Designing a minibinder against a phage tail tip assembly protein

A proline in a surface loop of the target, the NlpC/P60 domain of tail tip assembly protein K from an Escherichia phage, lay directly beneath a helix of the 77-residue starting minibinder. All structures and binding effects described here were computed with a model, not measured.

Target sequence: VSWPEGDLRTIQPRGELPLLERPFVLGHFDCWGLVMSYFRQTHGIELHDYRVDYPWWENSYPDNFYQDCWYECGFREFDGPPQEGDLVIMQVQADKWNHAGILLEGNMLLHHLYGHLSQRVPYGGYWQERTMKIVRYK

Starting binder sequence: SEKLLKEFEKVAKEFNKAAKNGEDYSKYLQEMADIIRKYGVKNPQLKAIAKLLDYYDDYSDIAPSIVPEALYSIKNQ

Predicted complex (target, then binder):
């Protein structure tokens, strides 16, 4: 008997969404969730789940959250040029570091901004100008 | 549009009541998805939200987080 339809979905753990075109759902499909998915799907690495449920963009978000979380997760500063898989930490229309994405080949940025689908966009210009730090998983 | 928001809010109220009472709310998720599609919205986030609502067996446990995102997107499109 074939299992072509959703019966396997009700018996099996829920499959993870593709990296692109995810709807934004705070605490579930968001900025950090996309980074976690990238490392899980691409490298088999489980990063610590820092996702902040509700409403992180209006509440006391730890001032040093993005400044400190990369080190705890195993990312380190490095010498030389950025490369695919590096974590790009940004400050976007805020008074503190508040966003992250993954650098991809072809100088593209994989990221998931509030209220938008997750996307792969050219890194140069807008996103590069708002980059505070780039770090690499060791 | 204002018609979309009003229709969606009516069903969202029933969803919230059912969720609060521990009742099956799957039909309200389907109705909300149908309402979004009925108005032919162009907003990519909102279209993707409708798809999540359609897959209620897979995502019903996070529906309380999905419905507010839908409302935000409807109000701000």
């Amino acid at each position: 008997v074939s299992w072509p339809e959703g019966d396997l979905r009700t018996i099996q753990p829920r499959g993870e969404l593709p990296l692109l075109e995810r709807p934004f759902v705070l605490g579930h499909f968001d900025c950090w969730g996309l980074v976690m998915s990238y490392f899980r799907q691409t490298h088999g690495i489980e990063l610590h789940d820092y996702r902040v449920d509700y409403p992180w963009w209006e509440n006391s978000y730890p001032d040093n959250f993005y400044q400190d979380c990369w080190y705890e997760c195993g990312f380190r500063e490095f010498d030389g040029p950025p490369q695919e898989g590096d974590l790009v930490i940004m400050q976007v229309q805020a008074d503190k570091w508040n966003h992250a994405g993954i650098l991809l080949e072809g100088n593209m940025l994989l990221h998931h901004l509030y209220g938008h689908l997750s996307q792969r966009v050219p890194y140069g210009g807008y996103w590069q100008e708002r980059t505070m730090k780039i770090v690499r998983y060791k | 549009s204002e018609k979309l928001l009003k229709e969606f809010e009516k069903v969202a109220k029933e969803f919230n009541k059912a969720a609060k009472n521990g009742e099956d709310y799957s039909k309200y998720l389907q109705e909300m998805a149908d309402i979004i599609r009925k108005y032919g919205v162009k907003n990519p986030q909102l279209k993707a939200i409708a798809k999540l609502l359609d897959y209620y067996d897979d995502y019903s446990d996070i529906a309380p987080s999905i419905v507010p995102e839908a409302l935000y997107s409807i109000k701000n499109q």

That proline, target P23, met Q45, A48 and L52 on the binder's third helix. The fourth helix lay against target V25, L26, H28 and Y114, and the loop between these helices reached target R14, H28 and F29. Each new design was made from the best one so far, the working design, and compared with it.

The first design was Q45N+P68K. Binder Q45 had rested against target P23, F24 and G115 and hydrogen-bonded to the F24 backbone, while binder P68 had no lasting contact. Binding with Q45N+P68K was predicted to improve, and this became the working design. The shorter N45 kept the glutamine's contacts and added target H116, K68 hydrogen-bonded to the backbone of target D53, and binder E69 gained packing against target F24. Removing a proline may also have steadied the fourth helix, but neither substitution could be credited alone.

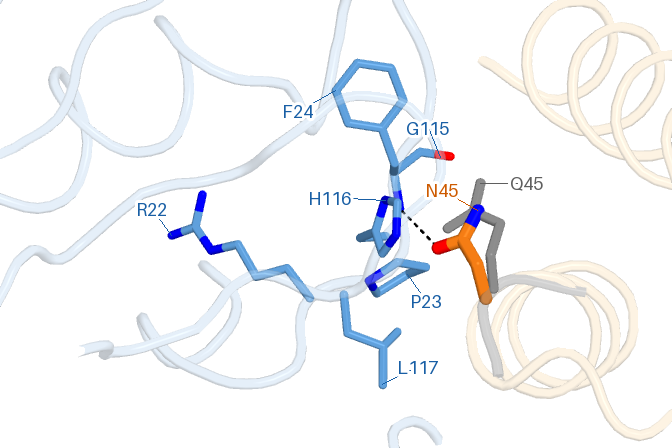
Q45N beside target P23, F24, G115 and H116, with the old side chain gray, the new one orange and target residues blue. In every panel, a dashed line is a polar contact in that particular model; some don't hold up in repeat predictions, and the text doesn't count them.

E69L replaced a fourth-helix glutamate that lay against target F24 and V25 and hydrogen-bonded to target Y114 and the L26 backbone. It seemed from the model that E69L left affinity far lower, and it was dropped. The binder could no longer be placed reliably. Leucine has neither a polar tip nor a broad ring, so it probably offered too little to replace the lost hydrogen bonds.

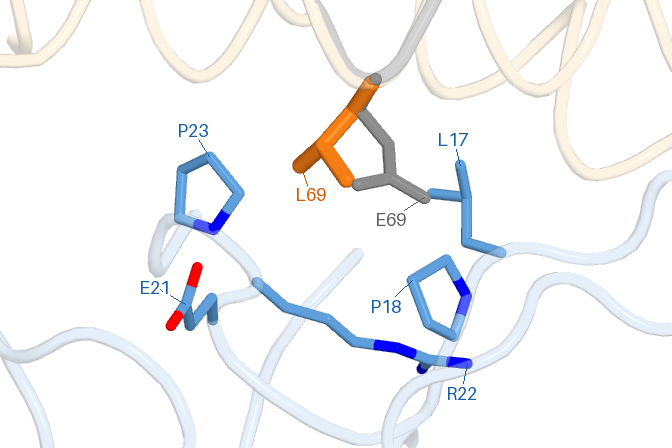
E69L, with the old binder laid onto the new pose, near target L17, P18, E21, R22 and P23.

I49L+S73D changed an isoleucine that grazed target P23 and F24 and a serine with no regular partner. Swapping in the pair was expected to leave an about equally good binder, so the working design stood. L49 brushed target P23, F24 and V25, and D73 brushed target G115. Both positions apparently stayed peripheral, and new salt bridges from binder K51 and D54 to target E5 and R9, respectively, brought no evident benefit.

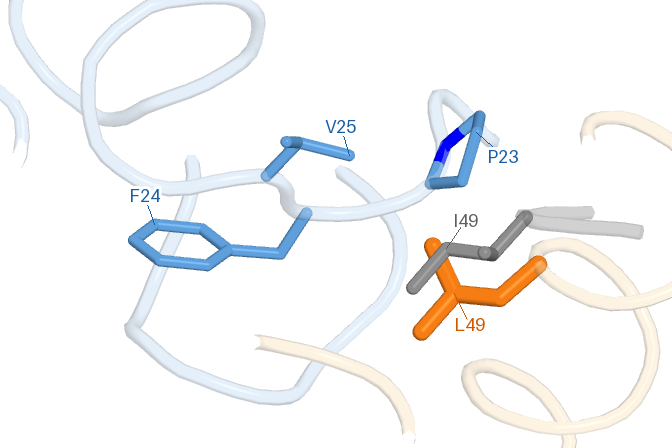
I49L beside target P23, F24 and V25.

N45M+Y55E replaced the asparagine bonded to the target F24 backbone and a loop tyrosine resting on target L8 and R9. Against the target, this form was predicted to perform worse than the working design and was set aside. M45 still touched target P23 and F24 but lost G115, H116 and the hydrogen bond. E55 formed a salt bridge and a backbone hydrogen bond with target R9. Losing the amide, the aromatic ring or both may have outweighed those gains.

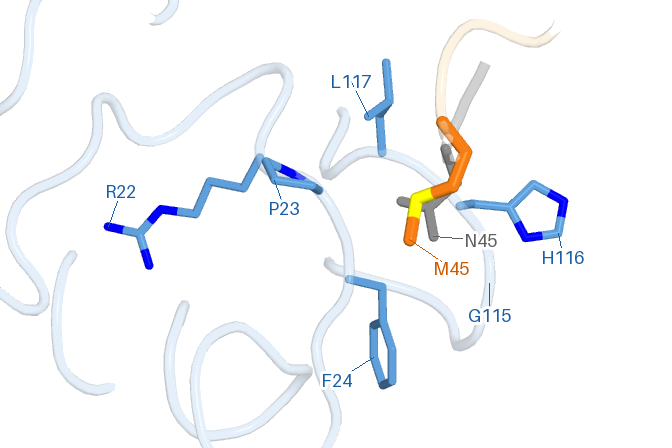
N45M beside target P23, F24, G115 and H116.

N45F+A48E changed the same asparagine along with the alanine that sat on target P23. The pair greatly weakened predicted binding and was discarded. In a shifted pose, F45 kept the asparagine's neighbors without its hydrogen bond, while E48 touched target P23 and L117 and came close to target E21. Repulsion between the glutamates, added bulk and the missing bond were all plausible causes.

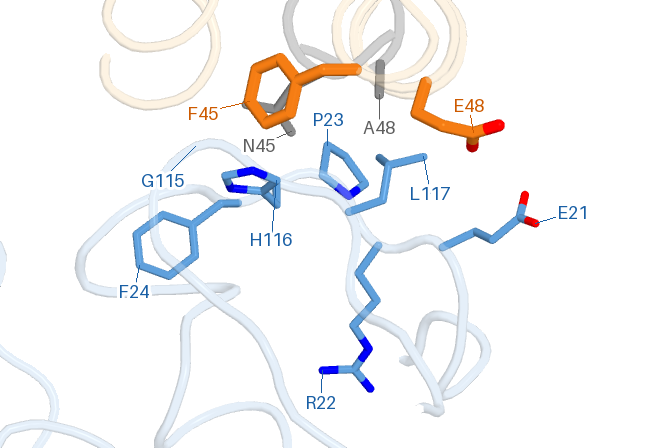
N45F+A48E among target E21, P23, F24, G115, H116 and L117.

L52R+Y59L altered a leucine nestled against target L8, P23 and F29 and a loop tyrosine that also leaned on F29. Binding with L52R+Y59L was computed to worsen sharply, and neither was kept. No dependable pose emerged. Placing a charged arginine in a nonpolar patch was probably costly, although removing the tyrosine ring may have contributed.

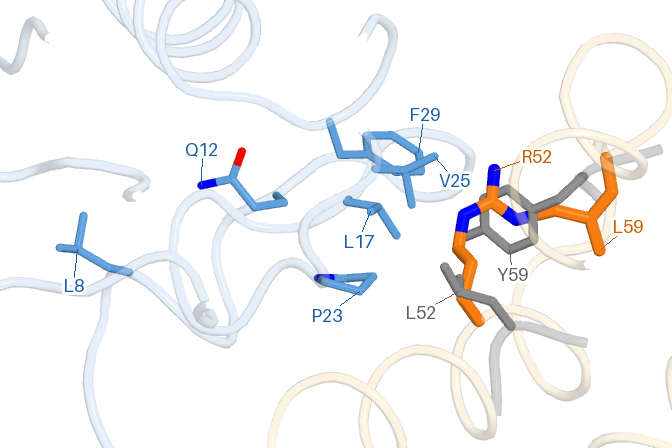
L52R+Y59L with target L8, L17, P23, V25 and F29.

I49L+K51V involved light contacts on the third helix, where I49 skimmed target P23 and F24 and K51 skimmed target L8. It seemed that the pair left modelled affinity about where it was, and the working design stayed. L49 remained marginal and V51 found no steady partner. The pose shifted, bringing binder Y59 and I62 onto target P13 and taking binder I66 off target V25, changes that may have offset one another.

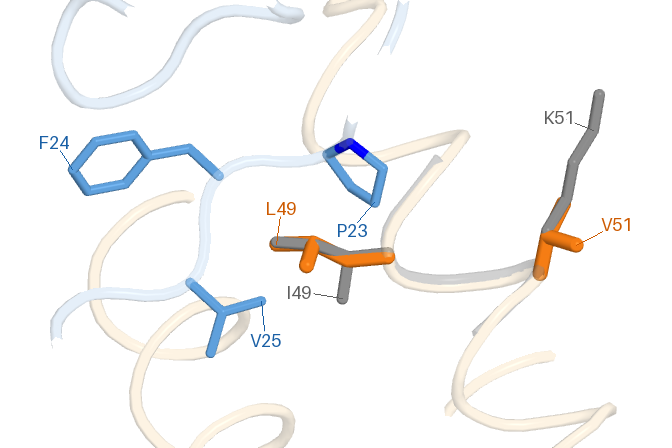
I49L+K51V, with the old binder overlaid, beside target P23, F24 and V25.

Y72M replaced the fourth-helix tyrosine that lay against target Y114. Swapping in methionine was predicted to leave the binder about as strong, and it was not adopted. M72 only grazed Y114, while binder D57 and D58 picked up contacts with target S2 and V1. Either the pairing of aromatic rings contributed little or the new contacts made up for it.

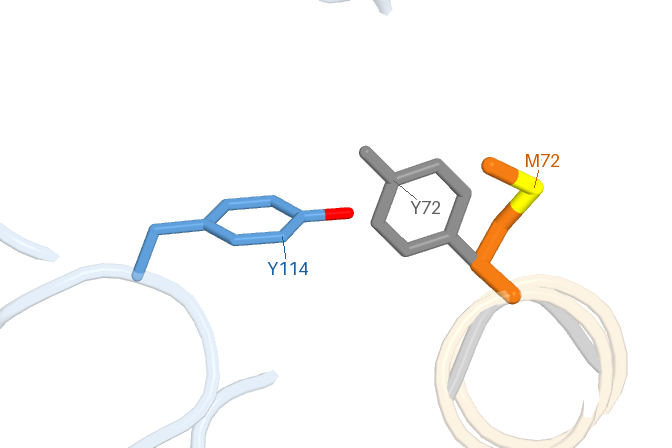
Y72M, with the old binder overlaid, beside target Y114.

D58L+S65E changed a loop aspartate with no settled contact and a serine hydrogen-bonded to target H28. Against the target, this form performed far worse than the working design in the model and was rejected. L58 reached target L8, and E65 lay against target H28 and W56. The binder moved, losing the packing of N45 on target F24 and the bond from K68 to target D53. The new contacts may have come at the expense of a better arrangement.

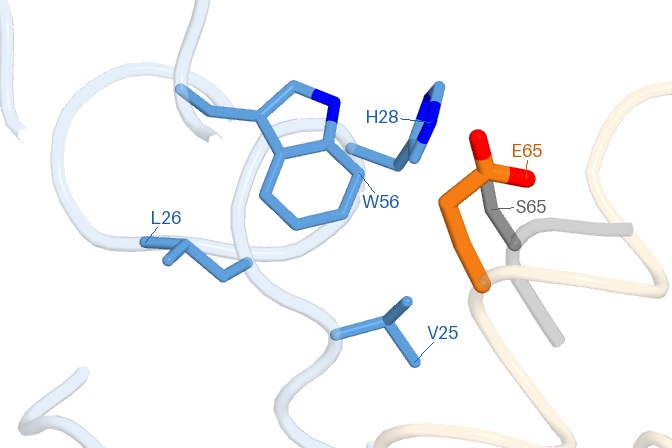
S65E beside target V25, L26, H28 and W56.

N45E+Y55E put acids in place of the asparagine at target P23, F24, G115 and H116 and the tyrosine at target L8 and R9. The pair weakened predicted binding and was left behind. E45 preserved the asparagine's contacts, including the hydrogen bond, but E55 had no stable partner, and binder P44 and K68 lost theirs. Y55E was shared with N45M+Y55E, which made it a suspect, though a charge at position 45 could also have been responsible.

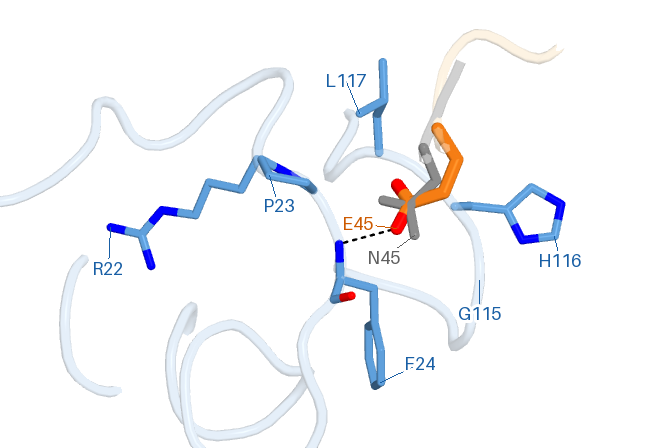
N45E beside target P23, F24, G115 and H116.

A48F+L52F changed third-helix neighbors that both touched target P23, with L52 also meeting target L8 and F29. Binding with A48F+L52F was predicted to worsen greatly, so the working design was retained. The model found no trustworthy placement for the binder. Both side chains stayed nonpolar, which suggested a problem of size: the rings probably kept the helix from settling over the proline.

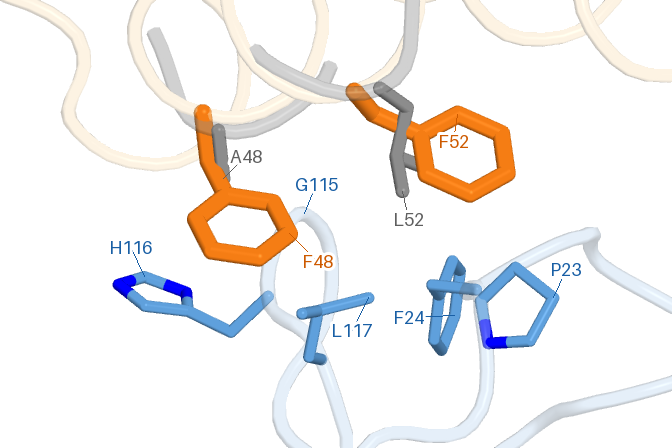
A48F+L52F, with the old binder overlaid, near target P23, F24, G115, H116 and L117.

D57I+E69Y replaced a loop aspartate with no steady contact and the glutamate bonded to target Y114 and the L26 backbone. It seemed that the pair left computed affinity roughly unchanged, and it was not carried forward. I57 remained unengaged. In a shifted pose, Y69 lacked the hydrogen bonds but spread across target F24, V25, L26 and Y114. Its broad ring may have compensated through packing in a way that leucine could not.

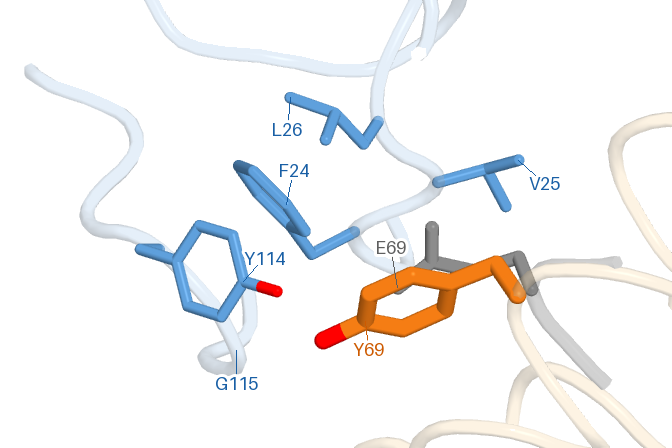
E69Y beside target F24, V25, L26 and Y114.

A48M+I49F enlarged the alanine on target P23 and the isoleucine at the edge of target P23 and F24. Swapping in these residues was expected to leave a much weaker binder, and they were dropped. Both touched P23, and M48 also reached target L117, but the binder shifted and its N45 lost packing against target F24, G115 and H116. Extra bulk had probably displaced the helix, consistent with the other designs that enlarged position 48.

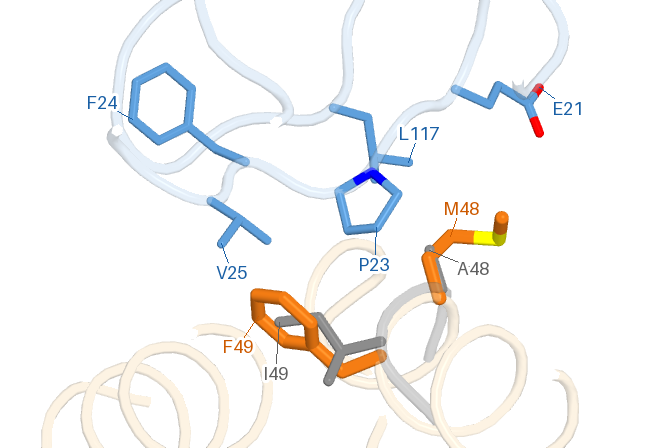
A48M+I49F, with the old binder overlaid, beside target P23, F24, V25 and L117.

Y59I+I62L altered the binder's loop, where Y59 touched target F29 and I62 touched target H28 and F29. Against the target, this form was predicted to perform far worse than the working design, which stood. I59 met target W3 and R9 instead, L62 kept only target H28, and binder E69 lost its bond to target Y114. Withdrawing both side chains from the nonpolar F29 ring was a likely cause.

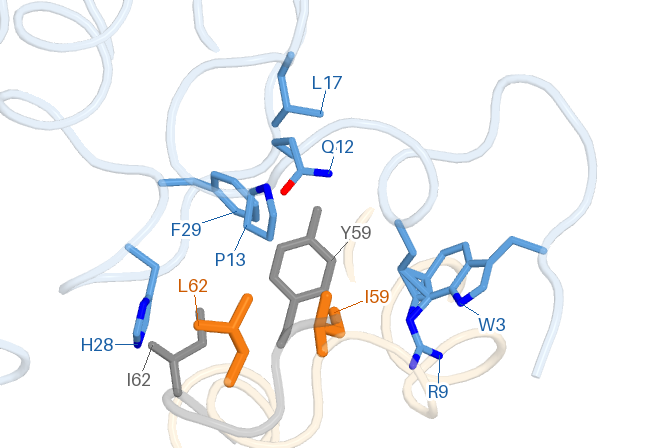
Y59I+I62L with target W3, R9, H28 and F29.

L52V, made alone, shortened the leucine that spanned target L8, P23 and F29. L52V severely weakened modelled binding and was discarded. Valine reached only P23, and as the pose shifted, binder K68 and E69 lost their bonds to target D53 and Y114, respectively. Leucine's reach appeared to matter here, and valine, which branches close to the backbone, also tends to suit helices less well.

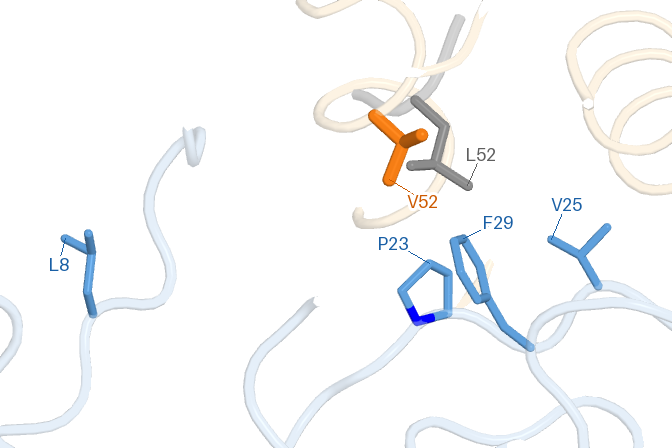
L52V with target L8, P23, V25 and F29.

E69Q exchanged acid for amide in the residue that lay on target F24 and V25 and bonded to target Y114 and the L26 backbone. Binding with E69Q was predicted to improve slightly, and it entered the working design. Q69 made the same contacts, so these did not explain the gain. A neutral amide may have been cheaper to bury, and it can donate hydrogen bonds as well as accept them.

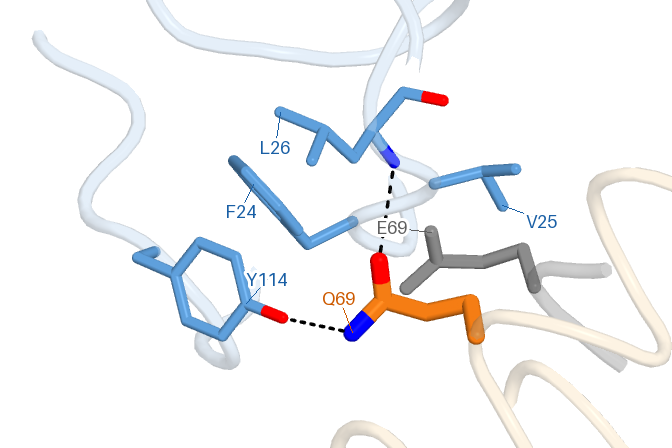
E69Q beside target F24, V25, L26 and Y114.

D57E lengthened a loop aspartate that had no persistent contact with the target. It seemed that D57E left predicted affinity about where it was, and the aspartate stayed. E57 found no partner either, although binder A48 and K51 gained contact with target W3. As with isoleucine earlier, the position apparently lay outside the interface.

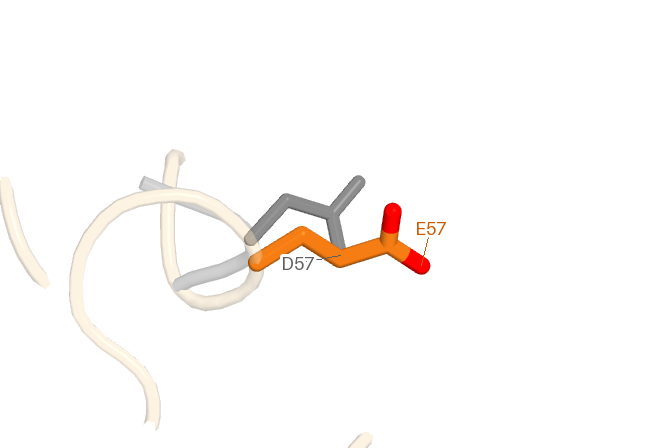
D57E, with the old binder overlaid and no target residue near enough to be drawn.

I49L+S65A changed the isoleucine that now only grazed target F24 and the serine hydrogen-bonded to target H28. Swapping in the pair was computed to leave a slightly stronger binder, and both joined the working design. L49 lightly touched target P23, F24 and V25, and A65 lightly touched target V25, L26 and H28. The serine's bond thus appeared dispensable. Earlier designs containing I49L had been neutral, hinting that helix-favoring alanine helped, but S65A was never tested alone.

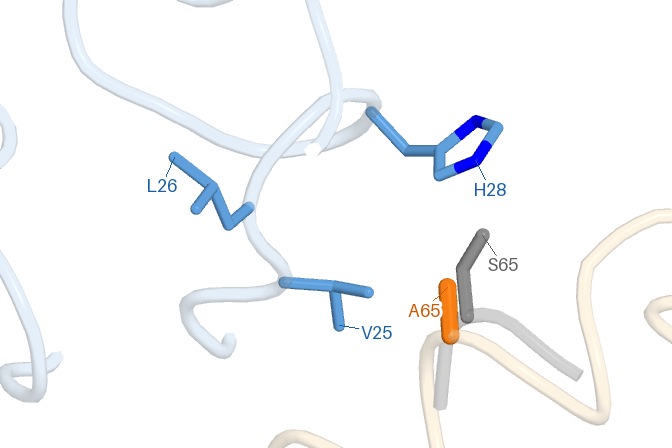
S65A beside target V25, L26 and H28.

N45Q restored glutamine where asparagine had touched target P23, F24, G115 and H116 and bonded to the F24 backbone. Against the target, the N45Q form was predicted to perform on a par with the working design, so N45 remained. Q45 kept the hydrogen bond and the packing on F24 and G115, while binder L49 settled onto target P23. Either amide seemed adequate, suggesting that P68K may have mattered in the first design, although the surrounding sequence had since changed.

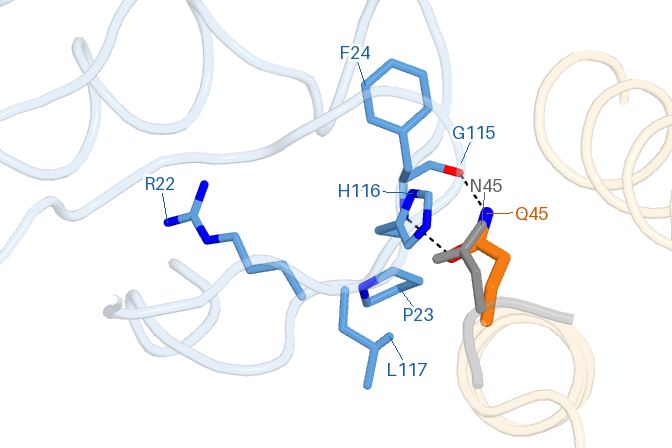
N45Q beside target P23, F24, G115 and H116.

The best design overall was Q45N+I49L+S65A+P68K+E69Q. It was predicted to bind far better than the starting design, and its interface was modelled with confidence.

Final binder sequence: SEKLLKEFEKVAKEFNKAAKNGEDYSKYLQEMADIIRKYGVKNPNLKALAKLLDYYDDYSDIAPAIVKQALYSIKNQ

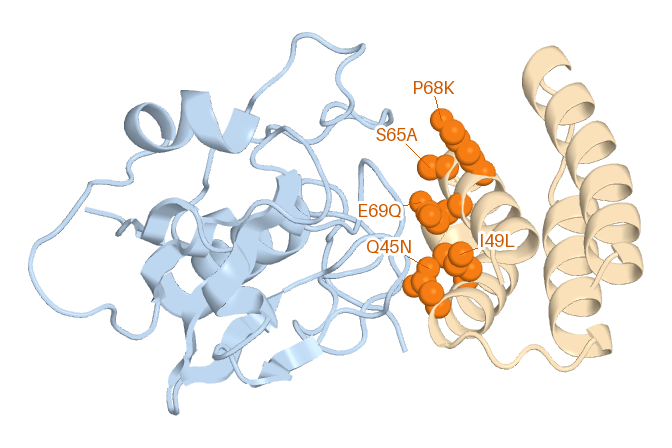
The whole final complex, with the target pale blue, the binder pale orange and the side chains that differ from the start as orange spheres.

The predictions favored a binder that fitted closely over the target loop from P23 to F29. On the third helix, that meant leucine at position 52 and a small alanine at 48, both against target P23. The evidence was firmest at 52, where valine alone was very costly. Every design that enlarged 48 also fared far worse, though each carried a second substitution. In the binder's loop, the predictions favored keeping Y59 and I62 together on target F29. Binder P44, D61 and I66 met target L117, R14 and V25, respectively, but were never varied.

Around this nonpolar center, the predictions favored neutral amides that could bond to the target's backbone: asparagine or glutamine at binder position 45 for target F24, and glutamine at 69 for target L26, with glutamate and apparently tyrosine close behind. Binder L49, A65 and K68 were favored only as members of pairs, and positions 57 and 72 tolerated the changes tried. The choices to avoid were leucine at 69, valine at 52 and, judging from paired substitutions, bulk or charge over target P23, glutamate at 55, and D58L+S65E. New contacts at the rim of the site did not rescue predicted binding in the designs that lost their fit at its center.